User: A phenylalanine in a loop stands out at this site on TsaE, the bacterial tRNA threonylcarbamoyladenosine biosynthesis protein. I have a 93-residue minibinder for it.

Target: MLKGFKVDWENPITTASAGETLALGEELAALFQDELYVVTLRGNLGAGKTMLTKGIAKGLAVPDWYYLNSPTFTLINEYQGRLPLYHFDLYRLRDPDELFELGFNDYLSGPGVLVIEWPEPARELLPASNLIDIRIEIADGDKRIFYMKRS

Starting binder: MGLRFRFDFDSLTPEEQEFVIALDRFFQRMLRDYDDPEFEEIAEEIYEMDDPEELAEVARERLEEFFEDNPIEDRAALRAFRQAMVLAKRLAE

Predicted complex (target, then binder):
Amino acid sequence: MLKGFKVDWENPITTASAGETLALGEELAALFQDELYVVTLRGNLGAGKTMLTKGIAKGLAVPDWYYLNSPTFTLINEYQGRLPLYHFDLYRLRDPDELFELGFNDYLSGPGVLVIEWPEPARELLPASNLIDIRIEIADGDKRIFYMKRS
Amino acid sequence: MGLRFRFDFDSLTPEEQEFVIALDRFFQRMLRDYDDPEFEEIAEEIYEMDDPEELAEVARERLEEFFEDNPIEDRAALRAFRQAMVLAKRLAE
């Protein structure tokens, strides 16, 4: 019932279920202060990117966090918890100019949490600090392995 | 979905649904605080449309033309506008 996961920037973290992945997201959110954070999520379809994002939203006290879905068609969904949460999915981004048309840099201007699935198109626009890069691998059964880096 | 549009939301494609949601969010935010009769007329005309295939193209053309000389100052409204216009561009193409 209690969160059993600590964020580890040097060693991989393994979860055995969706519930544990959710708890990991809650633990990440506990680190966020009133400033900007960008969380990039890399991994194949079904790796757990959206479940981790639900955990972050839950940890930010977003009221309807469990209805959170990847914004594959909309590109961006916005939520309000104790910080604004901007959930990006760039899988269907047609070209880099769409990021400029969306005003991506404006999301970087204030306190808030950007969670970006499929972040490669935005790589050159990411900030130098408060960037949390997470690679997720599917392992045996329901296990997921998270490799987390912070800059 | 409590949208002000006349057409049947459930008959739209997923892309059309997301565009309509983004556009409605933009209008609801602007009409709360932005007291401009010309903008109000544009919003009413767009809400009265009954052809979802034309909606994206017409909305984009009318709104981009209007805001070319009338920059949006509310940052949340500006974010909603940009999202709606990108989605409209995708649908019109």
């Amino acid at each position: 019932m209690l969160k059993g996961f600590k964020v580890d920037w040097e060693n991989p973290i393994t979860t055995a279920s969706a519930g544990e992945t959710l708890a990991l997201g809650e633990e990440l959110a506990a680190l966020f202060q009133d400033e900007l954070y960008v969380v990039t999520l890399r991994g194949n379809l079904g790796a757990g990117k959206t479940m981790l994002t639900k955990g972050i939203a839950k940890g930010l006290a977003v009221p309807d966090w469990y209805y959170l879905n990847s914004p594959t068609f909309t590109l961006i969904n916005e939520y309000q918890g104790r910080l604004p949460l901007y959930h990006f999915d760039l899988y269907r981004l047609r070209d880099p100019d769409e990021l400029f048309e969306l005003g991506f840099n404006d999301y970087l201007s204030g306190p808030g949490v950007l969670v970006i699935e499929w972040p490669e198109p935005a790589r050159e626009l990411l900030p130098a600090s408060n960037l949390i890069d997470i690679r997720i691998e599917i392992a045996d059964g329901d296990k997921r392995i998270f490799y987390m880096k912070r800059s | 979905m409590g949208l002000r549009f006349r057409f049947d939301f459930d008959s739209l494609t997923p892309e059309e649904q997301e565009f309509v949601i983004a556009l409605d969010r933009f209008f609801q935010r602007m009409l709360r605080d932005y007291d401009d009769p010309e903008f109000e007329e544009i919003a009413e005309e767009i809400y009265e449309m009954d052809d979802p295939e034309e909606l994206a193209e017409v909305a984009r053309e009318r709104l981009e033309e209007f805001f070319e000389d009338n920059p949006i100052e509310d940052r949340a409204a500006l974010r909603a506008f940009r999202q709606a216009m990108v989605l409209a561009k995708r649908l019109a193409e």

How do they meet?

Reply: All structures and outcomes here are computed, with no assay behind them. The binder's first helix lies against the target's Phe73 and Thr74. Its fourth helix crosses a hydrophobic patch formed by the target's Leu75 and Leu102, bordered by acidic Glu78, Glu98, Glu101 and Asp106.

User: What does K89R do, in the fourth helix?

Reply: Predicted affinity stays about level. Arginine makes the same salt bridge to the target's Glu101 as lysine, so either positive side chain seems to serve. The starting design remains the current lead.

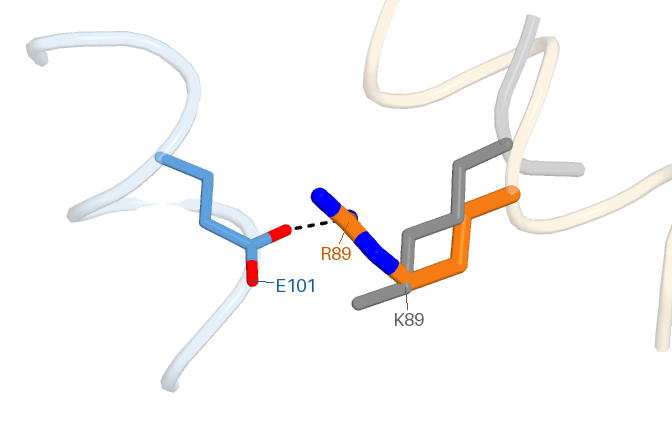
K89R beside the target's Glu101, with the old side chain gray, the new one orange and target residues blue. These views use one predicted model apiece and draw its polar contacts as dashes; the discussion ignores those that don't recur across predictions.

User: And E18G+L87M, one change in each of those helices?

Reply: Computed binding goes up sharply, and this candidate becomes the current lead. Glu18 rested against the target's Thr74, which glycine hardly reaches. Met87 keeps leucine's contact with Thr74 and extends to the target's Leu75. Removing a charged side chain from a close fit could help, as could the added packing, but this pair alone cannot separate them.

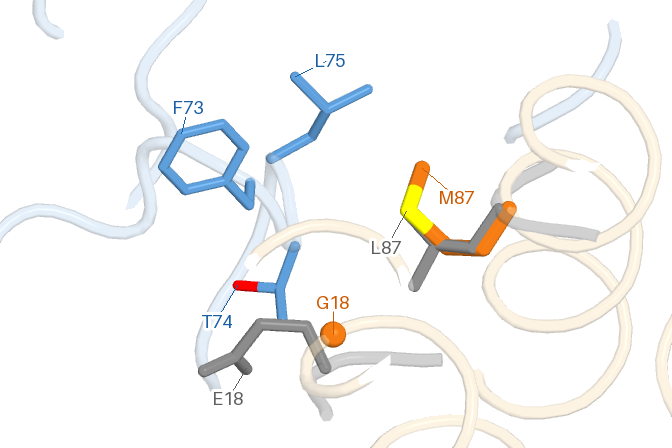
E18G+L87M with the target's Phe73, Thr74 and Leu75.

User: What about P14E, in the first helix?

Reply: It makes little difference to computed binding, and the lead stands. Glutamate lies against the target's Phe73 as proline did. New contacts appear elsewhere, including a hydrogen bond from the binder's Arg25 to the backbone of the target's Ile76, but bring no net benefit.

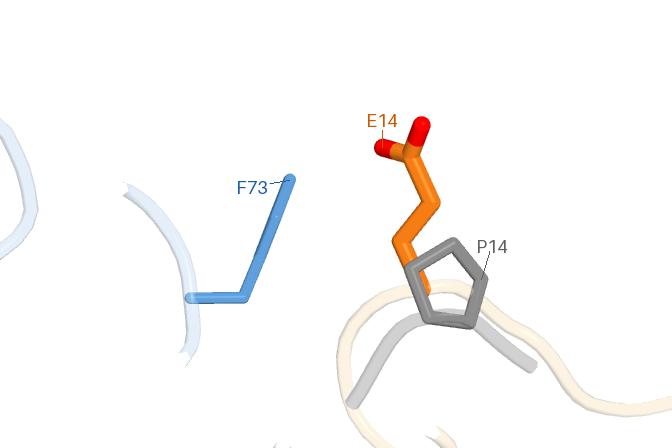
P14E next to the target's Phe73.

User: How does K89R fare on this lead?

Reply: The modelled interface is about as good as before. Arginine now pairs with the target's Glu98 as well as Glu101, yet the extra salt bridge earns nothing evident. Lys89 stays.

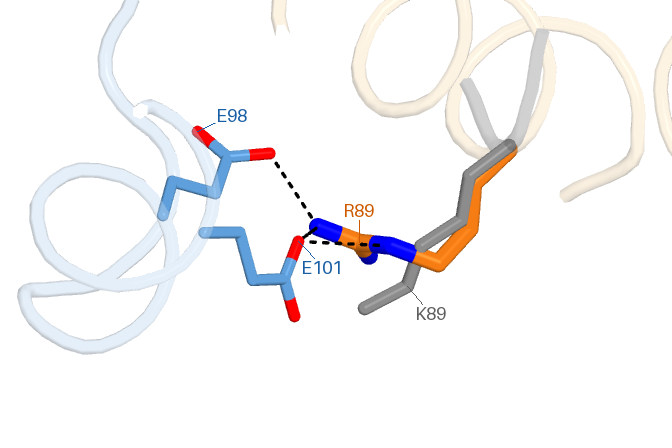
K89R with the target's Glu98 and Glu101.

User: Suppose the fourth helix takes Q83L.

Reply: Predicted affinity holds steady, so the lead keeps Gln83. Glutamine hydrogen-bonds to the target backbone at Thr74 and Ile76. Leucine gives that up and nestles against the target's Leu75 and Leu102, apparently an even trade of polar bonding for hydrophobic contact.

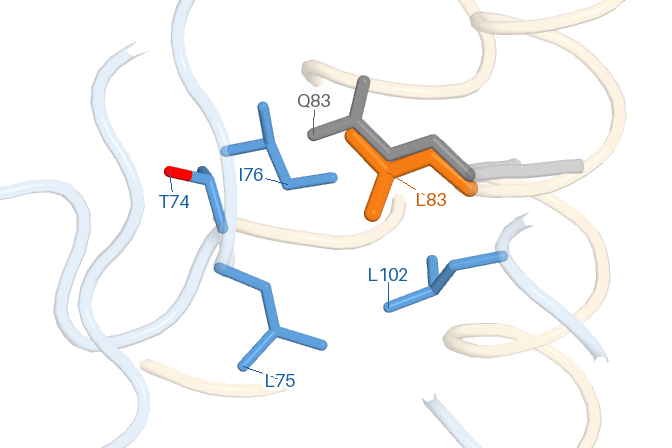
Q83L among the target's Thr74, Leu75, Ile76 and Leu102.

User: What happens with M87Y?

Reply: The modelled interface deteriorates, and Met87 is retained. Tyrosine preserves the contacts with the target's Thr74 and Leu75, and adds packing and a backbone hydrogen bond at Phe73. However, the binder's Arg75 loses a hydrogen bond to the target's Ser109. The bulky ring may shift how the helix sits.

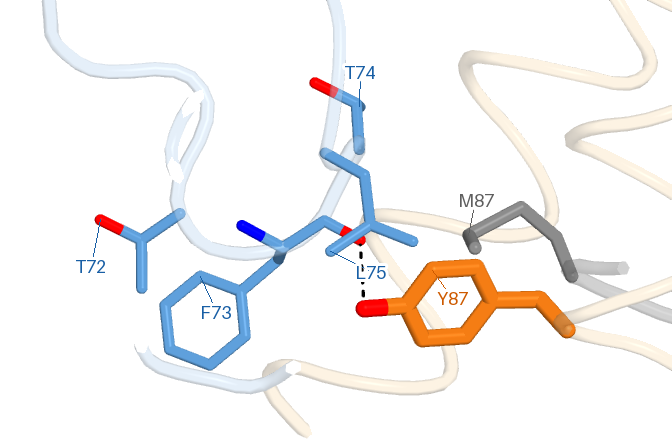
M87Y with the target's Thr72, Phe73, Thr74 and Leu75.

User: And Q83Y?

Reply: Computed binding goes down steeply, leaving the lead as it is. Tyrosine still hydrogen-bonds to the target backbone at Thr74 and Ile76, and presses against both residues and Leu102. Meanwhile, the binder's Arg79 loses its salt bridge to the target's Glu78. Since glutamine and leucine both fit, the ring is probably too large for this space.

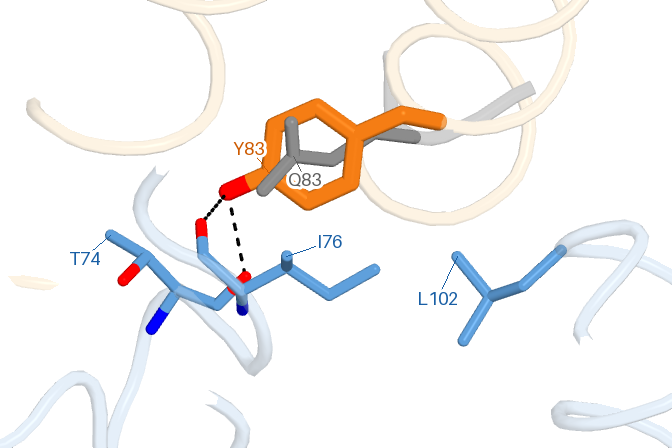
Q83Y with the target's Thr74, Ile76 and Leu102.

User: What does A22V do, in the first helix?

Reply: Predicted affinity increases, making this the current lead. Alanine had no lasting contact with the target, whereas valine reaches its Thr74. The binder's Gln83 also settles against the target's Leu102. A small branched hydrophobic group plausibly fills a gap beside the threonine.

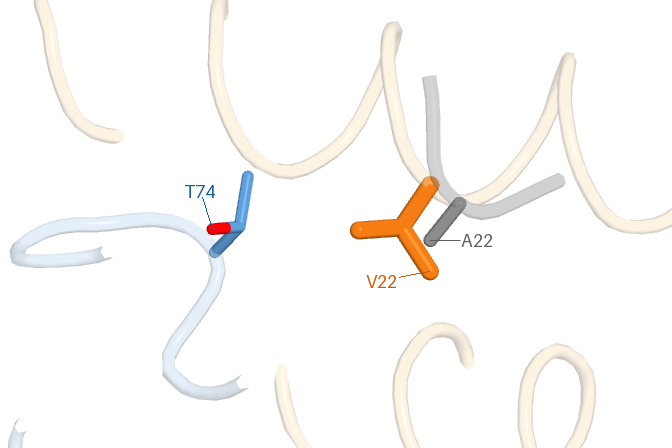
A22V beside the target's Thr74.

User: With Val22 in place, what about K89R?

Reply: Computed binding is essentially unchanged, and lysine is kept. Arginine again spans the target's Glu98 and Glu101, where lysine meets only Glu101. Salt bridges at an interface's edge compete with water, which may explain the indifference.

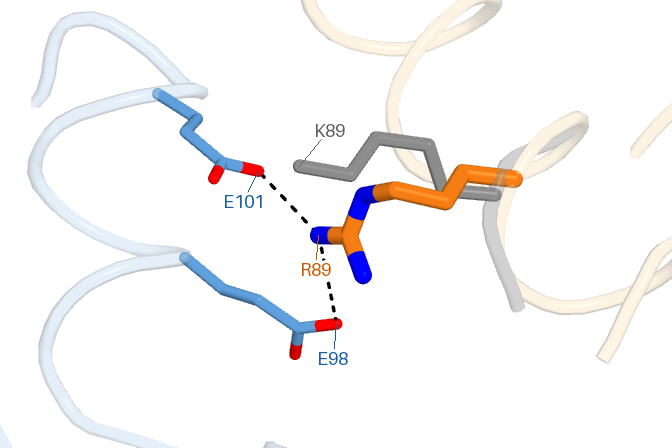
K89R near the target's Glu98 and Glu101.

User: How about R82N, in the fourth helix?

Reply: That candidate is inferior by the score and is set aside. Arg82 lies along the target's Leu102 and Gly103 and forms a salt bridge with Asp106. Short, neutral asparagine keeps only the Leu102 contact, suggesting that reach, charge or both matter here.

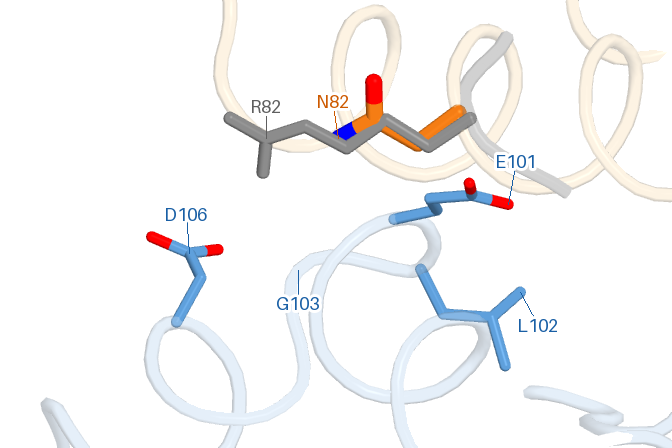
R82N with the target's Glu101, Leu102, Gly103 and Asp106.

User: What does Q83L do on the current lead?

Reply: Predicted affinity hardly moves, so Gln83 remains. Leucine touches the target's Leu75, Ile76 and Leu102, which seems to offset the loss of glutamine's backbone hydrogen bonds.

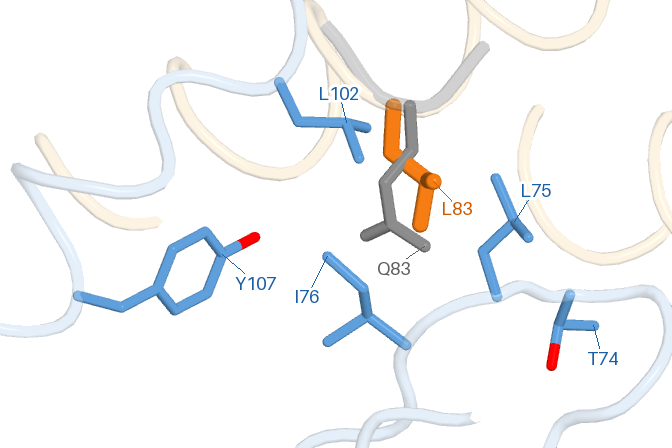
Q83L with the target's Thr74, Leu75, Ile76, Leu102 and Tyr107.

User: And R29L+Q83L, adding a change in the first helix?

Reply: Predicted affinity decreases, and neither change is carried forward. Arg29 formed a salt bridge with the target's Glu78, while Leu29 finds no stable partner. Leu83 again swaps backbone bonds for packing on the target's Leu75 and Leu102, and the binder's Val22 slips off Thr74. Because Q83L alone is neutral on this lead, losing Arg29 is the likelier cause.

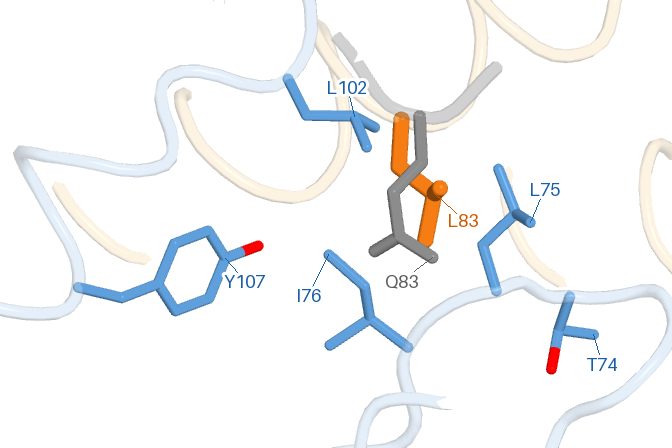
The Q83L change of R29L+Q83L, with the target's Thr74, Leu75, Ile76, Leu102 and Tyr107.

User: What about E93D, at the binder's C-terminus?

Reply: The modelled interface neither improves nor deteriorates appreciably, and Glu93 stays. The shorter aspartate only grazes the target's Arg94, giving up glutamate's salt bridge. That terminal pairing appears to contribute little.

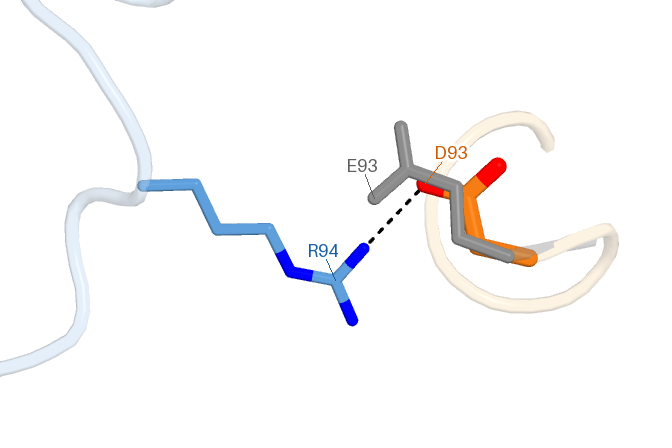
E93D beside the target's Arg94.

User: What if M87L restores the original leucine?

Reply: Computed binding goes up, and this becomes the current lead. In the preceding lead, Met87 touches only the target's Thr74. Leucine covers Leu75 too, and the binder's Arg25 gains a hydrogen bond to the backbone of the target's Ile76. This suggests that E18G drove the earlier paired gain, although Val22 has since altered the surroundings.

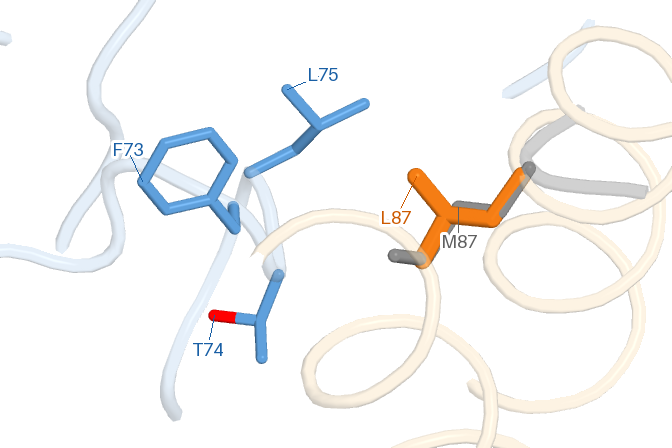
M87L with the target's Phe73, Thr74 and Leu75.

User: And V22Q?

Reply: The modelled interface deteriorates badly, so Val22 is kept. Glutamine still touches the target's Thr74 and adds hydrogen bonds to the backbone there and at Ile76. But the binder's Arg25 loses its bond to Ile76, Gln83 its bond to Thr74, and Arg29 its salt bridge to Glu78. The longer polar side chain seems to compete with its neighbours for the same backbone groups.

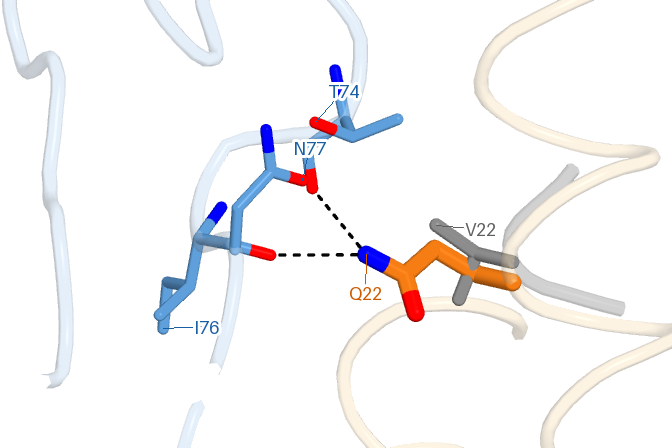
V22Q with the target's Thr74, Ile76 and Asn77.

User: Which design comes out best overall?

Reply: The one carrying E18G+A22V. It is far superior to the start by the score, and its interface is predicted with confidence.

Best binder: MGLRFRFDFDSLTPEEQGFVIVLDRFFQRMLRDYDDPEFEEIAEEIYEMDDPEELAEVARERLEEFFEDNPIEDRAALRAFRQAMVLAKRLAE

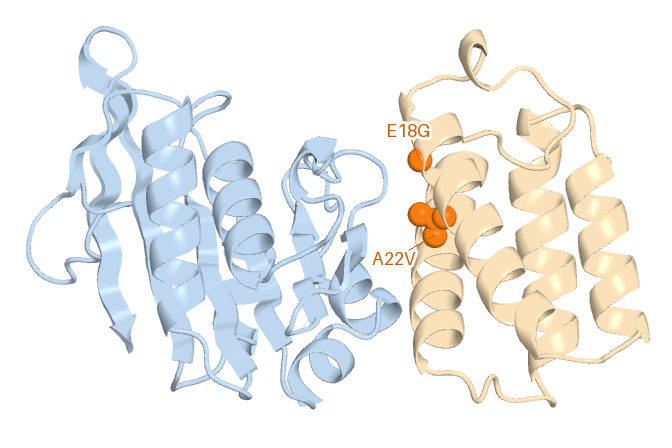
The whole complex, with the target pale blue, the binder pale orange and side chains that differ from the start as orange spheres.

User: So what does this target want from a binder?

Reply: The predictions favor a close fit around the target's Thr74 and Leu75, with compact hydrophobic side chains at binder positions 22 and 87 and, probably, minimal bulk at 18. Position 83 accepts glutamine bonding to the target backbone or leucine packing nearby.

They also favor long, positive side chains facing the target's acids, especially Arg82 at Asp106 and apparently Arg29 at Glu78. The binder's Arg25, Arg79, Val86 and Arg90 contribute contacts too, though none was varied. Positions 14, 89 and 93 tolerate the substitutions tried.

The changes to avoid are tyrosine at 83 or 87, glutamine at 22, and short neutral replacements for Arg82 or Arg29. In these models, a side chain's new contacts can fail to pay when they cost its neighbours theirs.